Side-chain edits to a minibinder against a LysR family regulator

The target was a LysR family transcriptional regulator from Actinomycetes, possibly a single domain of it.

Target sequence: MDLRRLRLLRELARLGSMREVADELGVTTSTVSQQLAALSREVGATLIEPQGRRVRLTPAGRRLAEHAVTTSTAARMV

Starting minibinder sequence: SEFREELLRRVREAGRRTRRERDPETAARALERAMRRIERRFGIRPSPETIIFVVIVFRVARELAADADDAQ

A model of the two together, with the target as the first chain:
Amino acid sequence: MDLRRLRLLRELARLGSMREVADELGVTTSTVSQQLAALSREVGATLIEPQGRRVRLTPAGRRLAEHAVTTSTAARMV
Amino acid sequence: SEFREELLRRVREAGRRTRRERDPETAARALERAMRRIERRFGIRPSPETIIFVVIVFRVARELAADADDAQ
């Protein structure tokens, strides 16, 4: 569950649109929004911000995505 | 769940508290103490996937707290 939410965050960074992420993952935009809100509450920071008609990661969101890649890779190597 | 919420709250506090700690082992021990306290309180052990996420949250909390200090 937690690692799936982190993938969702990375896909949102790449695509810039909750609708496109929802379409790619075969879920509703409401589901995408709910999962990101849950992740933000658990991290204690706002993770996404508007960028025109699209969205991008906040500095906190970028740190989370960076550490998710590094930490998940190290855990899998063990 | 109440366990997960309290675990992550305690982990974030530990991250903020150790934001200037440069010794990785000292920081890791602070994380371990925070986790063990919540595990004992609830009688529950987190899954391996949750432990990975806890480590990520801890590191992010340390960095965000340090960033806030630098912005002051």
């Amino acid at each position: 569950m937690d690692l799936r939410r982190l993938r969702l965050l990375r896909e949102l960074a790449r695509l810039g649109s909750m609708r496109e992420v929802a379409d790619e993952l075969g879920v509703t935009t409401s589901t995408v929004s709910q999962q990101l809100a849950a992740l933000s509450r658990e991290v204690g920071a706002t993770l996404i911000e508007p960028q025109g008609r699209r969205v991008r990661l906040t500095p906190a969101g970028r740190r989370l995505a960076e550490h998710a890649v590094t930490t998940s890779t190290a855990a899998r190597m063990v | 769940s109440e366990f997960r919420e309290e675990l992550l709250r305690r982990v974030r506090e530990a991250g903020r508290r150790t934001r200037r700690e440069r010794d990785p082992e000292t920081a890791a021990r602070a994380l371990e103490r925070a986790m063990r306290r919540i595990e004992r309180r609830f009688g529950i052990r987190p899954s391996p996937e949750t432990i990975i996420f806890v480590v990520i949250v801890f590191r992010v909390a340390r960095e965000l707290a340090a960033d806030a200090d630098d912005a002051q």

All structures and binding outcomes were computed rather than measured.

1. The first step combined L8→F, E49→D, F53→Y and R59→K. Binder L8 had rested on target E42, and E49 had hydrogen-bonded to the backbone of target M1, D2 and L3. Binder F53 had sat among target D2, L6, L39 and E42, while R59 had touched target H67 and hydrogen-bonded to T71. For these edits, the predicted binding verdict was favorable, and all were carried forward. Binder Y53 kept its neighbors and added a hydrogen bond to target E42, plausibly because its hydroxyl suited the carboxylate. F8, D49 and K59 lay against target E42, L3 and H67, respectively, although the shortened side chains lost their hydrogen bonds. Binder R12 gained a hydrogen bond to the target R41 backbone, and T50 to target D2. No single edit could be credited.

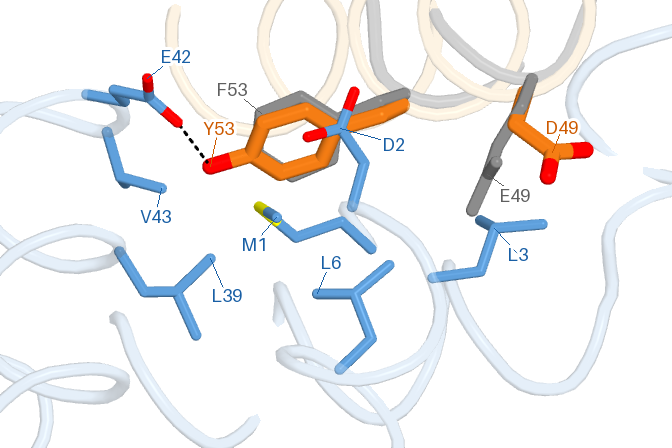
F53→Y and E49→D, with old side chains in gray, new ones in orange, and target residues including D2, L3 and E42 in blue. Dashes in these pictures mark polar contacts in a single prediction; some don't hold up in repeat predictions, and the text doesn't count them.

2. E25→A, K59→R and E63→P came next. Binder E25 had no lasting target contact, K59 had touched target H67, and E63 had formed a salt bridge with target R63 and a hydrogen bond with H67. The sequence containing them was predicted to bind far more loosely than the running best and was discarded. No reliable complex emerged. Proline may have both removed the charge pairing and distorted the binder's third helix.

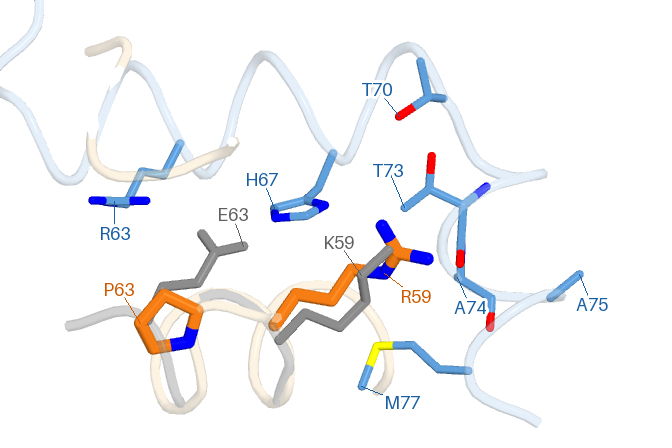
K59→R and E63→P, superimposed on the earlier pose near target R63 and H67.

3. R4→F and K59→M replaced the binder arginine that paired with target D2 and E42 and the lysine beside target H67. In their presence, predicted binding appeared greatly diminished, and neither was kept. The binder could not be placed with confidence, perhaps because phenylalanine offered no charge to the target's acidic patch.

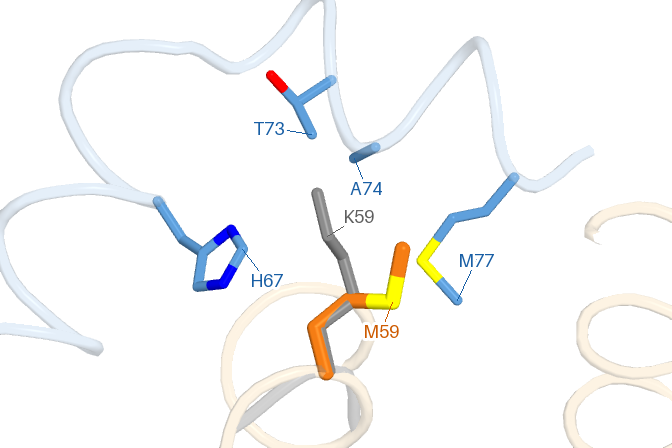
K59→M, overlaid on the earlier pose beside target H67 and A74.

4. V55→A and V57→I altered the third helix, where V55 had no persistent target partner and V57 had touched target V43. The computed verdict on binding was favorable, and this variant became the running best. A55 stayed out of contact, whereas I57 reached target E42 as well as V43. Its extra carbon may have filled space at the interface, though an indirect effect of A55 remained possible.

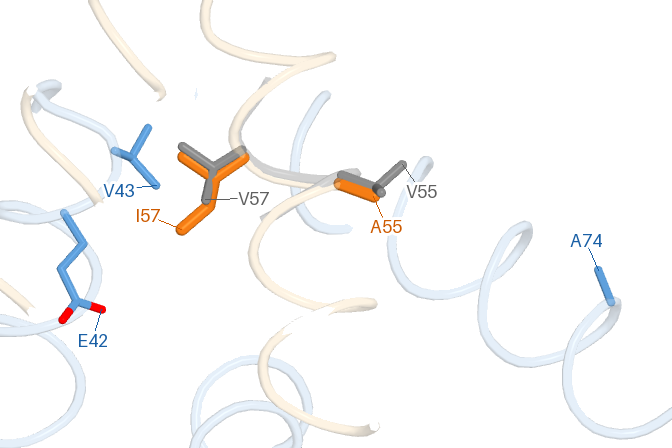
V57→I and V55→A with target E42, V43 and A74.

5. I44→R changed a binder loop residue outside the interface, and T50→E changed the threonine hydrogen-bonded to target D2. This sequence was modelled as binding much more loosely and was set aside. Neither new residue held a target contact. Binder R4 and Y53 left target D2 and touched M1, while D49 lost target L3. Repulsion between binder E50 and target D2 was a plausible cause.

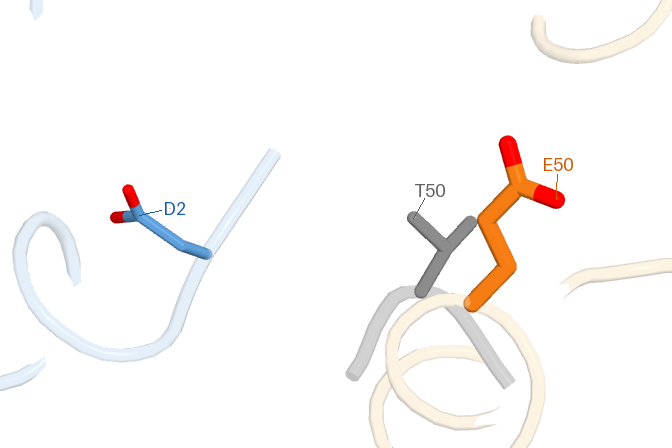
T50→E beside target D2.

6. R4→E and E63→L replaced the binder's salt-bridge partners for target D2 and E42 and for target R63, respectively. With these edits present, computed binding fell sharply, and the running best stood. No dependable pose was found. Glutamate probably faced like charges, and leucine could not pair with arginine.

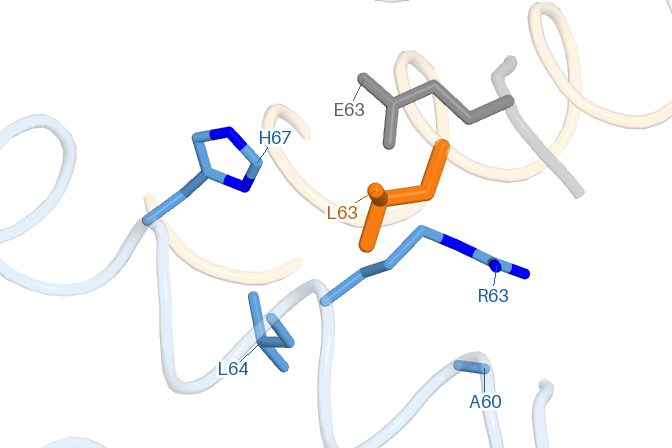
E63→L near target R63 and H67.

7. This step joined Y53→I, I56→W, L64→V and D67→Q. Binder Y53 had occupied the site around target L6, L39 and E42, and I56 had nestled against target L6, H67, A68 and T71. Binder L64 had touched target A60, and D67 had paired with target R63. The predicted verdict was strongly unfavorable, and the edits were dropped. The binding arrangement was uncertain; loss of the tyrosine ring and crowding by tryptophan were both possible reasons.

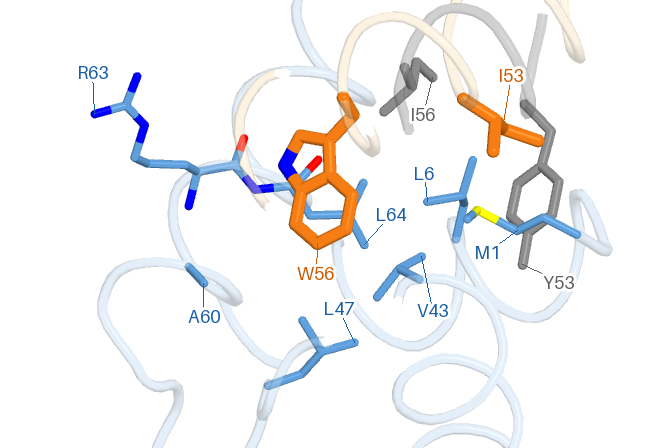
I56→W and Y53→I with target L6, V43 and L64.

8. I57→L and D67→S changed the isoleucine against target E42 and V43 and the aspartate paired with target R63. The resulting sequence was expected to bind far less tightly and was not retained. It gave no trustworthy complex. Serine could not supply the salt bridge, and leucine's different branching may have fitted poorly.

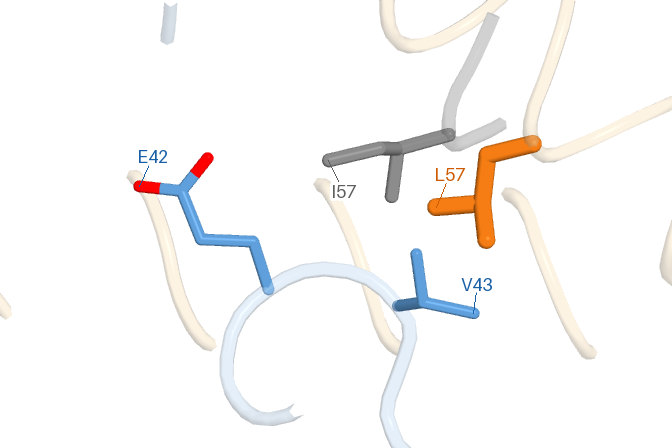
I57→L beside target E42 and V43.

9. Y53→Q and L64→I replaced the tyrosine bonded to target E42 and the leucine on target A60. In their presence, modelled binding appeared much weaker, so the running best was unchanged. New contacts could not be assigned. Glutamine could still donate a hydrogen bond, but presumably lacked the ring's broad surface for target L6 and L39.

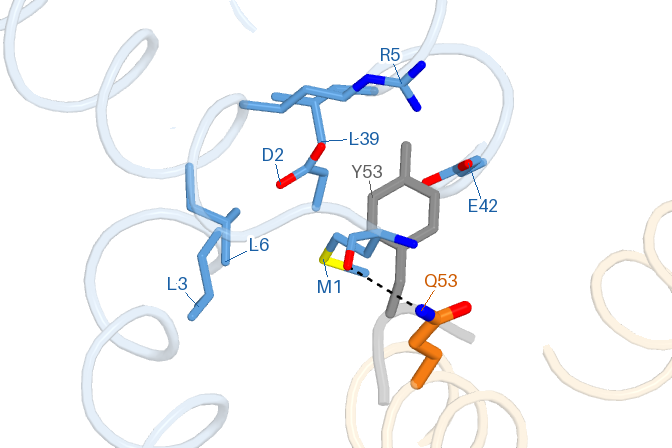
Y53→Q among target D2, L6, L39 and E42.

10. R4→N, F8→Y, Y53→N and I56→Y were tried together. Binder R4, F8 and Y53 had all met target E42, while I56 had touched target L6, H67, A68 and T71. The verdict on predicted binding was heavily unfavorable, and none was adopted. No pose was convincing, possibly because the asparagines gave up both charge and aromatic packing around target E42.

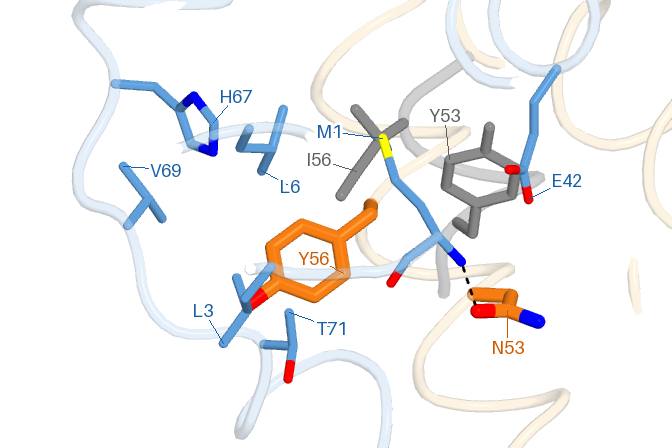
I56→Y and Y53→N with target L6, E42, H67 and T71.

11. F8→R, D49→F and D67→Q changed residues that had contacted target E42, L3 and R63, respectively. The sequence carrying them was predicted to bind far more weakly and was rejected. Its placement was unresolved, so contacts could not explain the result, although the charge at binder position 67 had again been removed.

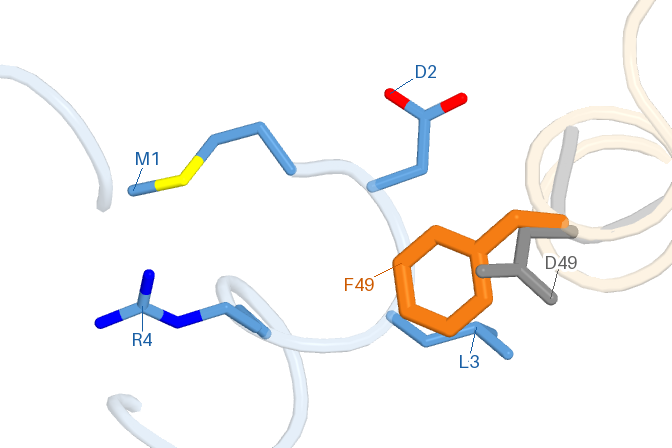
D49→F, laid onto the earlier pose near target M1, D2 and L3.

12. Y53→R, I56→K, V60→N and L64→Y ran along one face of the third helix. The old residues had covered a strip including target L6, L39, A60, L64 and A68. With these edits, expected binding appeared severely diminished, and they were abandoned. No credible complex formed, probably reflecting the cost of burying charged and polar groups against a largely nonpolar surface.

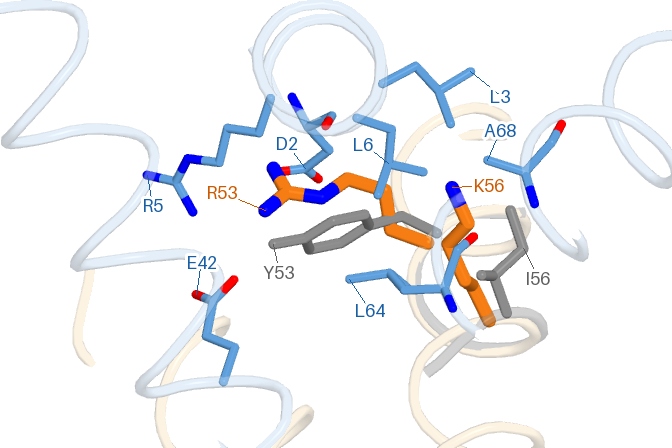
Y53→R and I56→K, superimposed on the earlier pose with target L6, E42, L64 and A68.

13. Among E2→R, T26→R, K59→L and D70→A, only the lysine edit affected a steady contact, that with target H67. The edited sequence was computed to bind much less tightly and was passed over. Without a reliable pose, the cause stayed unclear. Leucine may have suited that site poorly, or the other edits, which made the binder more positive, may have acted indirectly.

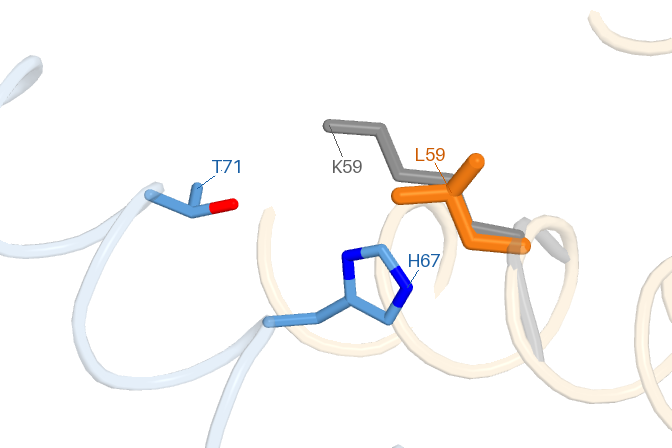
K59→L, overlaid on the earlier pose beside target H67 and T71.

14. R12→E, I56→M and L64→H followed. Binder R12 had hydrogen-bonded to the backbone of target R41 and E42, I56 had lain by target L6 and H67, and binder L64 had met target A60. The modelled verdict was decidedly unfavorable, leaving the running best in place. The interface could not be defined. One possible reason was that glutamate, unlike arginine, could not donate hydrogen bonds to backbone carbonyls.

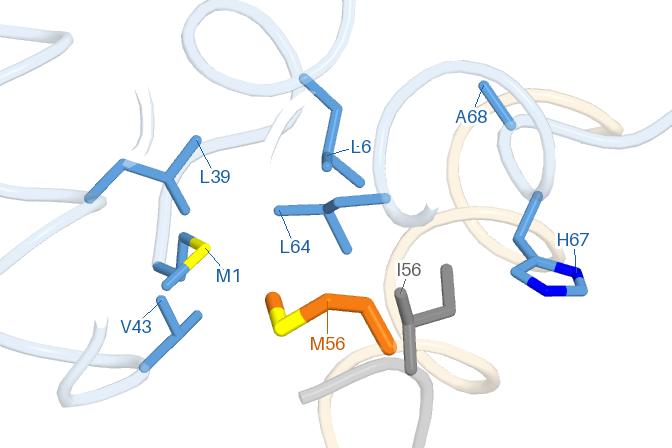
I56→M among target L6, L64, H67 and A68.

15. This step introduced P24→E, I52→K and A61→V. Binder I52 had touched target L3 and T71, while P24 and A61 had no stable target partners. The sequence containing these edits was predicted to bind more tightly and became the running best. K52 retained only target L3, V61 reached target V43, and E24 remained outside the interface. Binder D49 gained hydrogen bonds to the backbone of target D2 and L3, despite approaching D2's like charge, while I56 lost target A68 and I57 lost target E42. The added nonpolar contact and backbone bonding may have outweighed these losses, but no edit was isolated.

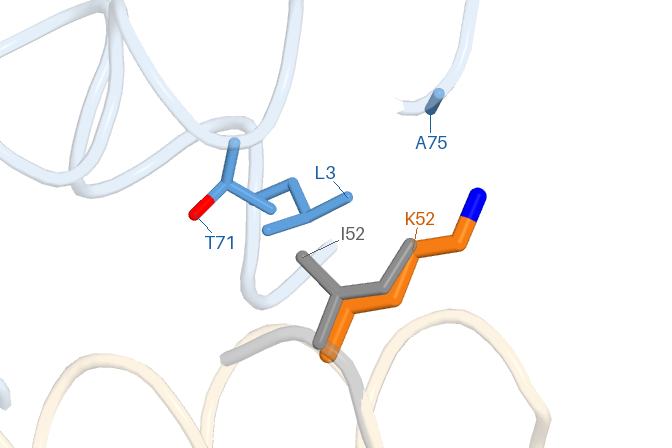
I52→K with target L3, T71 and A75.

16. R4→H and V61→W replaced the arginine paired with target D2 and E42 and the valine on target V43. In their presence, predicted binding appeared greatly reduced, and both were discarded. H4 held no target contact. W61 hydrogen-bonded to the target V43 backbone, but binder R12 lost target R41 and V43, and D49 lost its bond to target D2. The missing salt bridges and a shift forced by tryptophan's bulk could each have contributed.

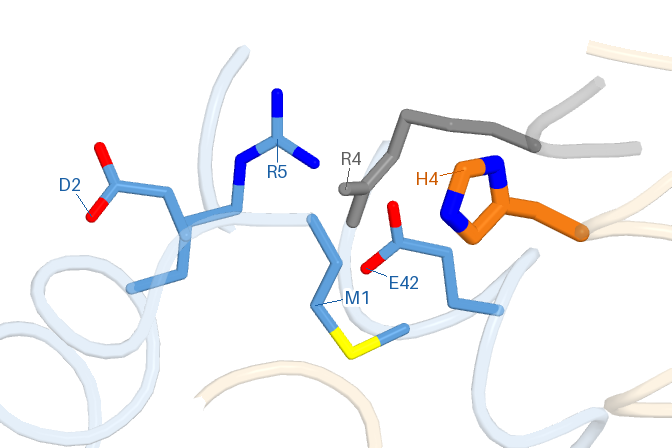
R4→H near target D2, R5 and E42.

17. R4→H was then combined with D49→Y, L64→M and D67→E. Binder R4 had paired with target D2 and E42, and D49 had bonded to the backbone of target D2 and L3. Binder L64 and D67 had met target A60 and R63, respectively. The predicted binding verdict was unfavorable, and the edits were not kept. M64 and E67 preserved their predecessors' contacts, H4 hydrogen-bonded to target E42, and Y49 merely leaned on target L3. The decline plausibly reflected the lost salt bridges and backbone hydrogen bonds.

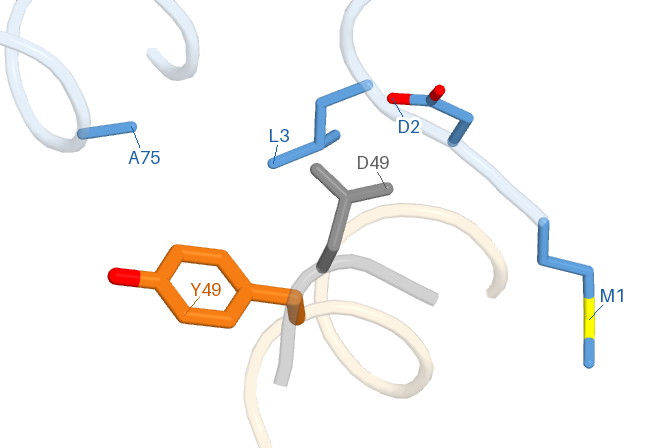
D49→Y beside target M1, D2, L3 and A75.

The best design overall came from step 15 and was predicted to bind far better than the start. It carried L8→F, P24→E, E49→D, I52→K, F53→Y, V55→A, V57→I, R59→K and A61→V.

Final sequence: SEFREELFRRVREAGRRTRRERDEETAARALERAMRRIERRFGIRPSPDTIKYVAIIFKVVRELAADADDAQ

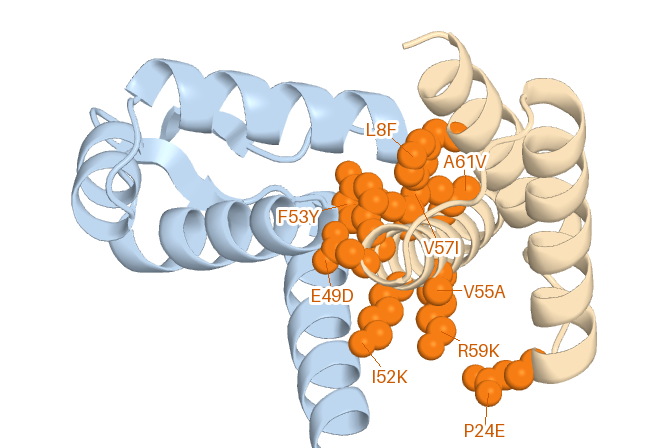
The final complex, with the target pale blue, the binder pale orange, and side chains that differ from the start as orange spheres.

The predictions favored a binder whose third helix presented a nonpolar face with polar anchors at either end. Tyrosine at binder position 53 covered target L6 and L39 while hydrogen-bonding to E42. Moderately sized aliphatic residues at binder positions 56, 57, 60, 61 and 64 covered target L6, V43, A60, L64 and H67. At one end, binder E63 and D67 supplied acids for target R63, with K59 nearby on target H67. At the other, binder D49 and T50 offered short hydrogen-bonding groups around target D2 and L3. From the first helix, R4 supplied positive charge for target D2 and E42, F8 added packing, and R12 donated hydrogen bonds to the target backbone.

Because edits always came in groups, these preferences remained inferences. The predictions argued against removing the charges at binder positions 4, 63 and 67, placing glutamate at 50, giving up the ring at 53, putting proline within the third helix, and substituting bulky or charged side chains along its aliphatic face.